The binder, a nanobody, covered a patch of a bacterial ABM domain-containing protein where helices, a loop and a strand presented nonpolar side chains among charged ones.

Target sequence: MEGAIDVMILETAVLHVKPELADSFAASFRKASAIISSMTGYISHELQRCVDADKEYQYLLLVKWETLEDHVVGFRTSPQYLEWKQLLHHYYDPFPVVEHYERIHLN

Starting nanobody: EVQLVESGGGLVQPGGSLRLSCAASGFTFRRYAVIGWVRRAPGKGEELVARIITSLGVTSYADSVKGRFTISADISKNTAYLQMNSLRVEDTAVYYCAKLRGGDYDDVEFYAYWGQGTLVTVSS

Structure prediction before any mutation:
Amino acid sequence: MEGAIDVMILETAVLHVKPELADSFAASFRKASAIISSMTGYISHELQRCVDADKEYQYLLLVKWETLEDHVVGFRTSPQYLEWKQLLHHYYDPFPVVEHYERIHLN
Amino acid sequence: EVQLVESGGGLVQPGGSLRLSCAASGFTFRRYAVIGWVRRAPGKGEELVARIITSLGVTSYADSVKGRFTISADISKNTAYLQMNSLRVEDTAVYYCAKLRGGDYDDVEFYAYWGQGTLVTVSS
Repeated sequence: MEGAIDVMILETAVLHVKPELADSFAASFRKASAIISSMTGYISHELQRCVDADKEYQYLLLVKWETLEDHVVGFRTSPQYLEWKQLLHHYYDPFPVVEHYERIHLN
Repeated sequence: EVQLVESGGGLVQPGGSLRLSCAASGFTFRRYAVIGWVRRAPGKGEELVARIITSLGVTSYADSVKGRFTISADISKNTAYLQMNSLRVEDTAVYYCAKLRGGDYDDVEFYAYWGQGTLVTVSS
């Protein structure tokens, strides 16, 4: 499909994982991935580990949604979000700031 | 810088009504933001009574105030409101307007920018 406006929204979060909990983080995130991937409007996600020196416990979460509302209303007010929180939120210090980006077409 | 300025507090009798205002600067309600009203009663902790996603108009309320309080936002004035009806003595508190930093909308811990507070006293 060509010429259609891409309304996809990229959710981003830099995650600072507590060093004492880091060994189990990826496994817990794999469980959380099943939750978020089942949500209406979900497109894809990535979890990336920072390779810069002195940032061993820093990760980048990228989630693509069809609309802003799919994330900030659909997911964030769902029962599934409660399970997501239980799996993940205790890992973070500080708790991440979530941001949302729309694509700028450069071609 | 983000600033929030509350107004509209005062003394009111049980069963009465009051409207609080929160004028915001440093960001625009036209974009994604979550504004909450948090109250502190004497000897009690903080309670998030209502919050709104300003650009979308999507609201949520604590059970203690459902059906009595209404949160709203005027995007053109960059101002949020809390309409409080059927007030009870237990609603007596300092009410703060706060902006979510990130995280759980229902957890006061994640609200980073706070106004000065406005006192609401419900008493005969």

Numbering runs sequentially along each chain, without an antibody scheme, and all replacements were in the binder. Initially, Tyr32 of the CDR1 loop lay against target Leu68, Val72 and His100. In CDR2, Ile53, Leu56 and Val58 met target Val72, Glu69 and Val73, respectively, while CDR3 reached target Val72, Arg76, Lys85, Phe95 and Val97.

Each step modified the incumbent, the best design so far. All structures and binding effects were computed, and would need confirming by experiment.

## Step 1: Positions 32 and 51

Tyr32Ile with Arg51Trp was predicted to be unfavorable for binding. Isoleucine removed the ring lying against target Leu68, Val72 and His100, while tryptophan added bulk in CDR2 where arginine had only grazed target Thr77. No reliable bound arrangement emerged, and the starting design remained the incumbent.

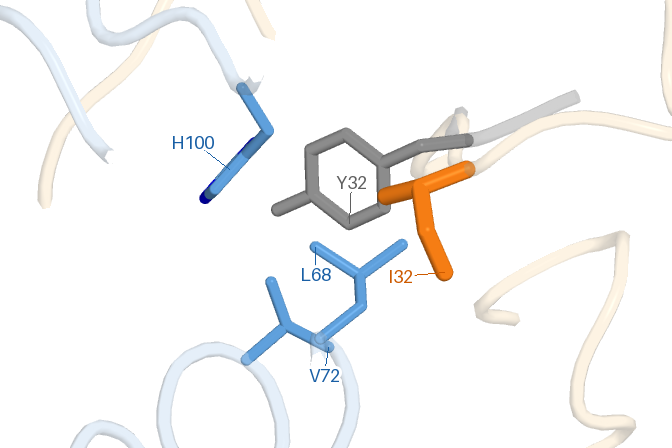
Tyr32Ile, with the old side chain gray, the new one orange, and target Leu68, Val72 and His100 blue. In every panel, a dashed line is a polar contact in that particular model; a bond that most other predictions lack is treated as absent in the text.

## Step 2: Positions 32, 103 and 109

The Tyr32Phe, Gly103Tyr and Glu109Ser mutant was expected to bind more avidly than the incumbent, and replaced it. In CDR3, Tyr103 kept glycine's backbone hydrogen bond to target Arg76 and added packing against target His89, Phe95, Pro96 and Val98. Binder Phe32 preserved tyrosine's contacts, position 109 made no lasting contact either way, and Tyr105 lost its hydrogen bond to the target's Val72 backbone. Burial of nonpolar surface by the new ring plausibly explained the gain, although no replacement was tested alone.

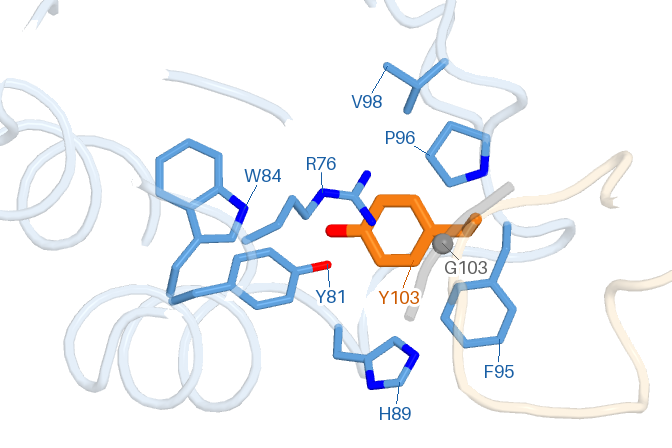
Gly103Tyr among target Arg76, His89, Phe95, Pro96 and Val98.

## Step 3: Position 53

With Ile53Val present, the binder's hold was predicted to loosen. Isoleucine had rested against target Val72, which valine, one carbon smaller, scarcely reached. This hydrophobic contact apparently needed the longer side chain, and isoleucine stayed.

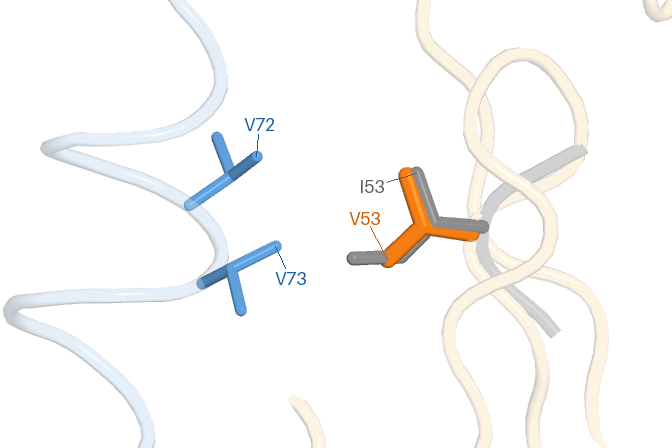
Ile53Val beside target Val72 and Val73.

## Step 4: Positions 32, 103 and 105

The computed effect of Phe32His, Tyr103Met and Tyr105His on affinity was strongly detrimental. The variant could not be placed with confidence. Three rings that had covered target residues including Leu68, Val72 and Phe95 gave way to more polar or flexible groups, probably poorer partners for that surface.

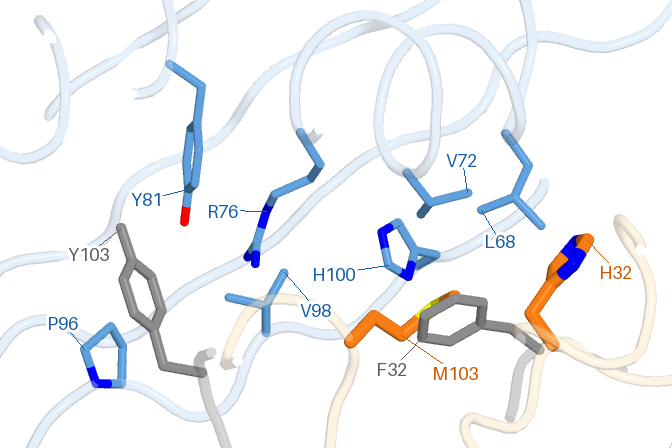
Tyr103Met and Phe32His, overlaid on the earlier pose, near target Leu68, Val72, Pro96 and His100.

## Step 5: Positions 101 and 103

With Arg101Lys and Tyr103Phe, the modelled interaction suffered greatly. Lysine, like arginine, only brushed target Val97. Phenylalanine kept tyrosine's contacts and added packing on target Arg76, while binder Tyr105 regained its hydrogen bond. The contacts did not explain the loss, and both replacements were discarded.

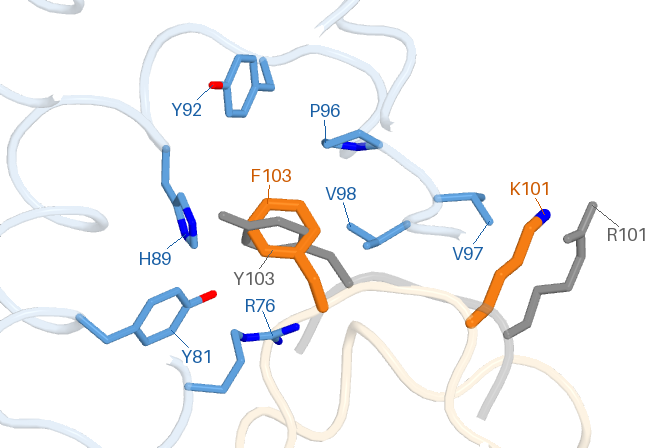
Tyr103Phe and Arg101Lys with target Arg76, His89, Pro96 and Val97.

## Step 6: Position 58

Val58Trp was computed to be favorable for binding and was carried forward. Valine had touched only target Val73, whereas the broad indole spanned both Val73 and Thr77, probably burying more of the helical surface. Binder Tyr105 also recovered its hydrogen bond to the target's Val72 backbone.

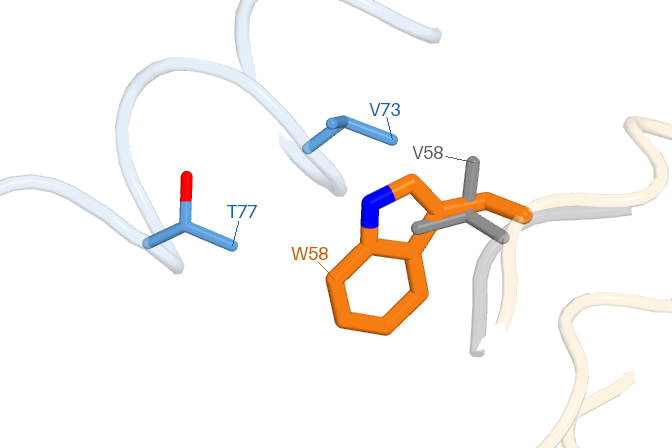
Val58Trp beside target Val73 and Thr77.

## Step 7: Positions 101 and 110

The Arg101Trp and Phe110Met mutant was predicted to bind more avidly, and became the incumbent. Arginine had skimmed target Val97; tryptophan instead settled against target Phe95, while methionine maintained position 110's contact with that same ring. Two hydrophobic CDR3 partners plausibly suited it better than one, though their contributions were not separated.

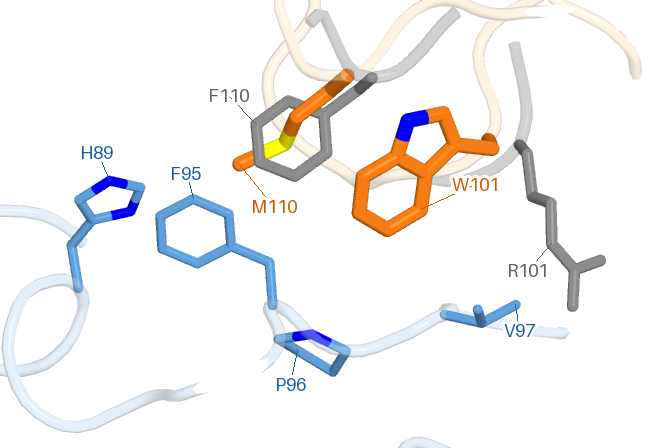
Arg101Trp and Phe110Met near target His89, Phe95, Pro96 and Val97.

## Step 8: Positions 30 and 104

Given Arg30Gln and Asp104Asn, the binder's grip was expected to loosen sharply. Binder Arg30, in CDR1, had no persistent contact, but Asp104 in CDR3 had formed a salt bridge with target Lys85. Losing that charge pair was the likelier cause, though the variant gave no dependable structure to check.

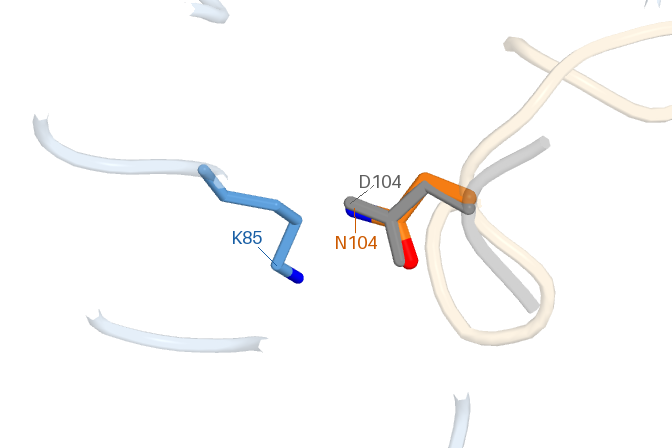
Asp104Asn, overlaid on the earlier pose, with target Lys85.

## Step 9: Position 103

The predicted effect of Tyr103His on affinity was detrimental. In the incumbent, tyrosine now hydrogen-bonded to target His89 and, through its backbone, to target Arg76 and Tyr81. Histidine bonded only to Tyr81, and still lay against target His89 and Phe95 but no longer Pro96. Binder Trp101 also lost contact with target Phe95. The smaller ring seemed to fill the site less well, and tyrosine stayed.

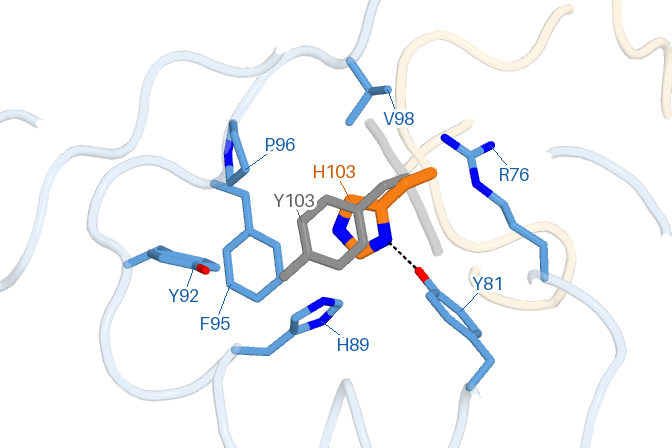
Tyr103His among target Arg76, Tyr81, His89, Phe95 and Pro96.

## Step 10: Position 105

The computed interaction between the target and the Tyr105Gln variant suffered. Glutamine preserved the hydrogen bond to the target's Val72 backbone but gave up packing on target Arg76, and binder Tyr103 lost its backbone bond to target Tyr81. Tyrosine's flat ring, a common partner for arginine, apparently mattered beyond its hydrogen bond.

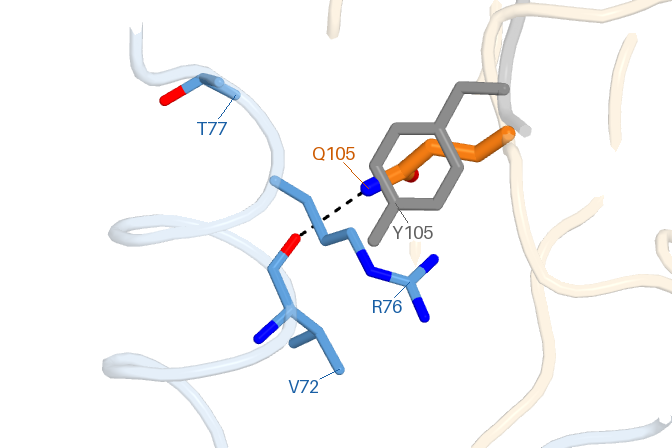
Tyr105Gln beside target Val72, Arg76 and Thr77.

## Step 11: Positions 32, 103 and 105

Together, Phe32Leu, Tyr103Arg and Tyr105Ser were predicted to be highly unfavorable. No trustworthy complex emerged. Removing the rings that had met target Val72, Arg76 and Phe95 presumably stripped packing from both helix and loop.

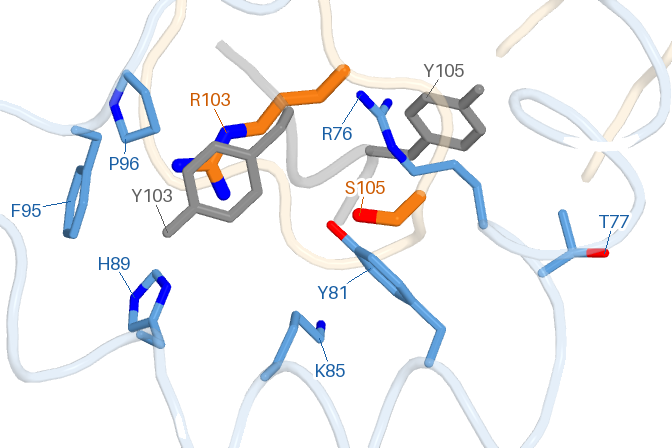
Tyr103Arg and Tyr105Ser, overlaid on the earlier pose, near target Arg76, Tyr81, His89 and Phe95.

## Step 12: Positions 32, 58 and 103

The Phe32Ile, Trp58Met and Tyr103Asp mutant was expected to bind far less avidly than the incumbent. Its placement was uncertain. Two rings facing the helical surface were gone, and aspartate brought a charge, probably costly to bury, where tyrosine had covered target Phe95 and Pro96.

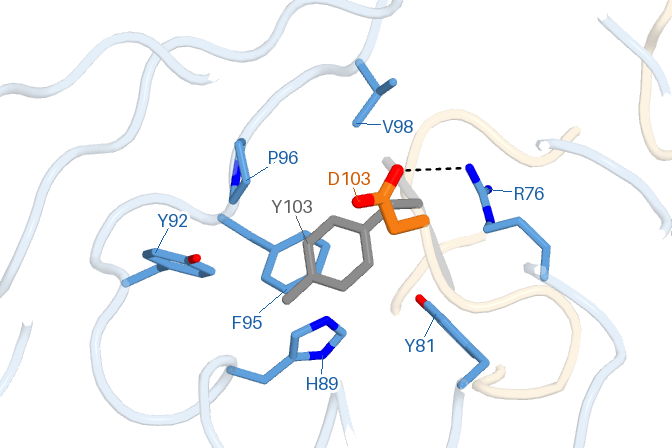
Tyr103Asp among target Arg76, His89, Phe95 and Pro96.

## Step 13: Position 103

With Tyr103Arg alone, the predicted hold loosened greatly, and no binding mode could be assigned confidently. A flexible, charged side chain seemed a poor substitute for the ring against target His89, Phe95 and Pro96, and nearby target Arg76 may have repelled it.

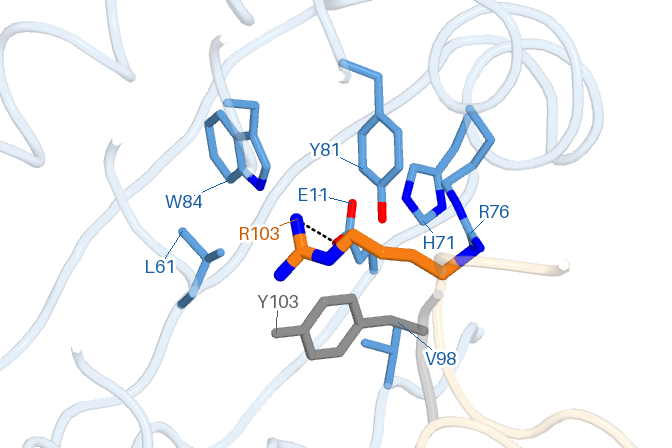
Tyr103Arg near target Arg76, Tyr81, Trp84 and Val98.

## Step 14: Positions 55, 56 and 104

The modelled effect of Ser55Thr, Leu56Tyr and Asp104Glu on affinity was severely detrimental. Binder Ser55 had lacked a stable contact, Leu56 had leaned on target Glu69, and Asp104 had paired with target Lys85. A bulkier ring or a longer acid may have spoiled the fit, but without a reliable complex the cause stayed unresolved.

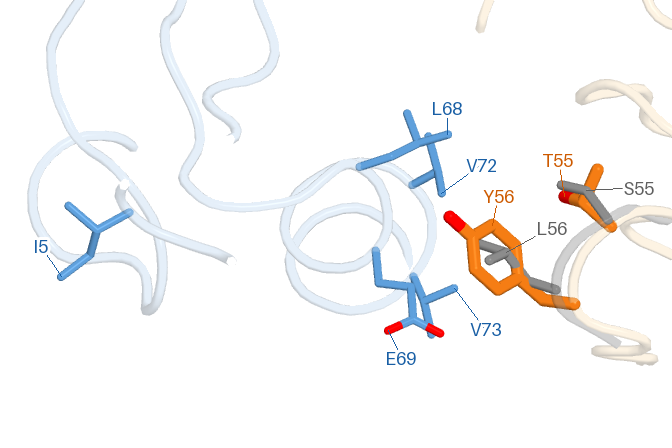
Leu56Tyr and Ser55Thr near target Leu68, Glu69, Val72 and Val73.

## Step 15: Positions 30 and 58

With Arg30Lys and Trp58Val, the predicted interaction suffered badly, leaving the binder's position in doubt. Lysine conserved the charge at a site without lasting contact, while valine removed the indole spanning target Val73 and Thr77. Step 6 made that reversal the likelier cause.

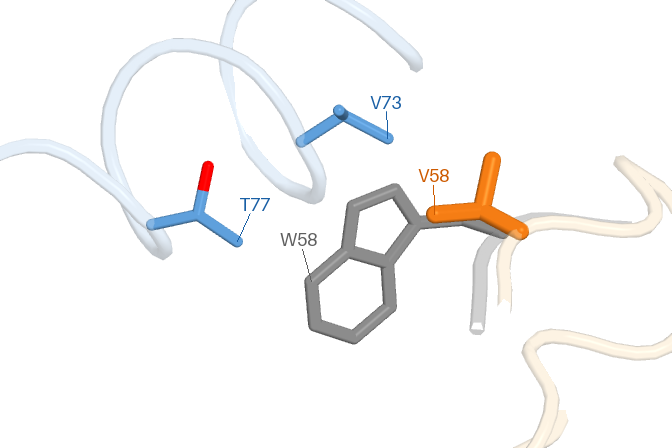
Trp58Val beside target Val73 and Thr77.

## Step 16: Positions 32, 105 and 110

Phe32Val, Tyr105Phe and Met110Asp were jointly computed to be very unfavorable. They shrank the side chain facing target Leu68, removed the hydroxyl bonded to the target's Val72 backbone, and introduced a charge beside target Phe95. Any could have contributed, and the new contacts could not be established.

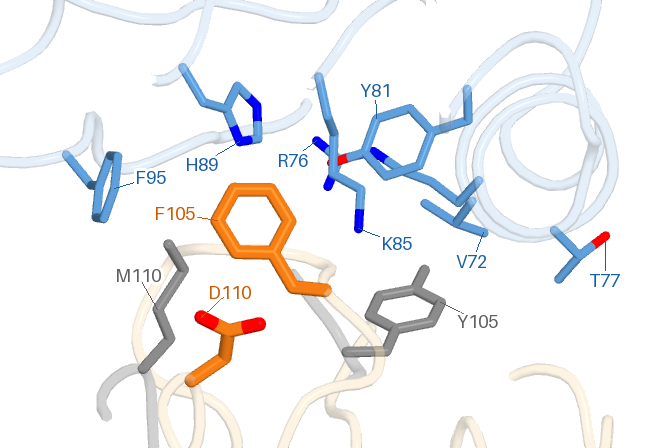
Tyr105Phe and Met110Asp with target Val72, Arg76 and Phe95.

## Step 17: Positions 32, 103 and 104

The Phe32Met, Tyr103Trp and Asp104Ser mutant was predicted to bind much less avidly than the incumbent. The binder shifted: Trp103 kept the backbone bond to target Arg76 but left target His89, Phe95 and Pro96 for Val72, Arg76 and His100. Serine lost the salt bridge and merely grazed target Arg76, and methionine missed target Val72.

Binder Leu56 gained contact with target Leu68, but Trp101 and Tyr105 lost their packing on target Phe95 and Arg76. An oversized ring, a missing charge pair or both may have driven the shift.

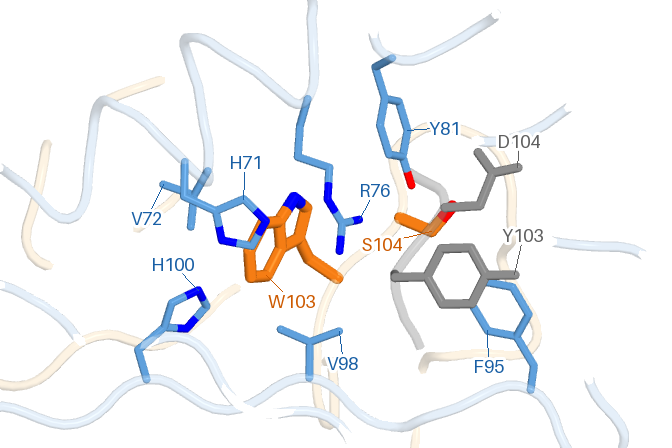
Tyr103Trp and Asp104Ser near target Val72, Arg76, Phe95 and His100.

## What the predictions favored

The best design came from step 7 and carried Tyr32Phe, Val58Trp, Arg101Trp, Gly103Tyr, Glu109Ser and Phe110Met. Its predicted binding was far better than the starting design's, with moderate confidence in the modelled interface.

Final nanobody: EVQLVESGGGLVQPGGSLRLSCAASGFTFRRFAVIGWVRRAPGKGEELVARIITSLGWTSYADSVKGRFTISADISKNTAYLQMNSLRVEDTAVYYCAKLWGYDYDDVSMYAYWGQGTLVTVSS

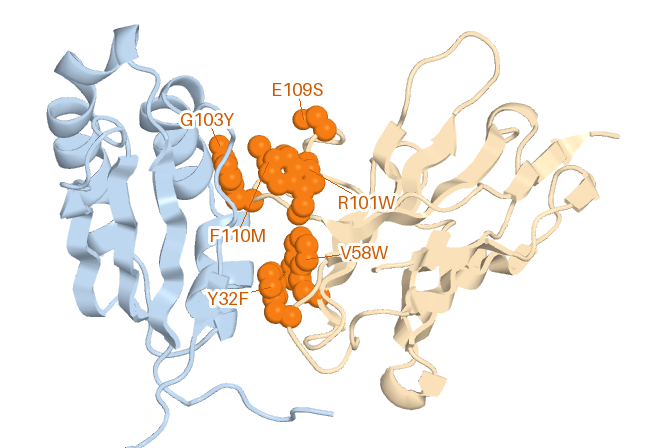
The final complex, with the target pale blue, the binder pale orange and side chains differing from the start as orange spheres.

Against the target's helical surface, the predictions favored a binder with broad, largely nonpolar side chains: phenylalanine at 32, isoleucine at 53, tryptophan at 58 and tyrosine at 105, with Leu56 retained. Around target Phe95, they favored binder Tyr103, which combined packing with hydrogen bonds, and the hydrophobic pair Trp101 and Met110. Binder Asp104 appeared worth keeping opposite target Lys85, although it, like positions 32 and 56, was never varied alone.

The predictions argued against smaller side chains at binder positions 53, 58 and 105, and against histidine or arginine at 103. Combinations that removed several rings, put charge against nonpolar surface or altered the salt bridge also fared poorly.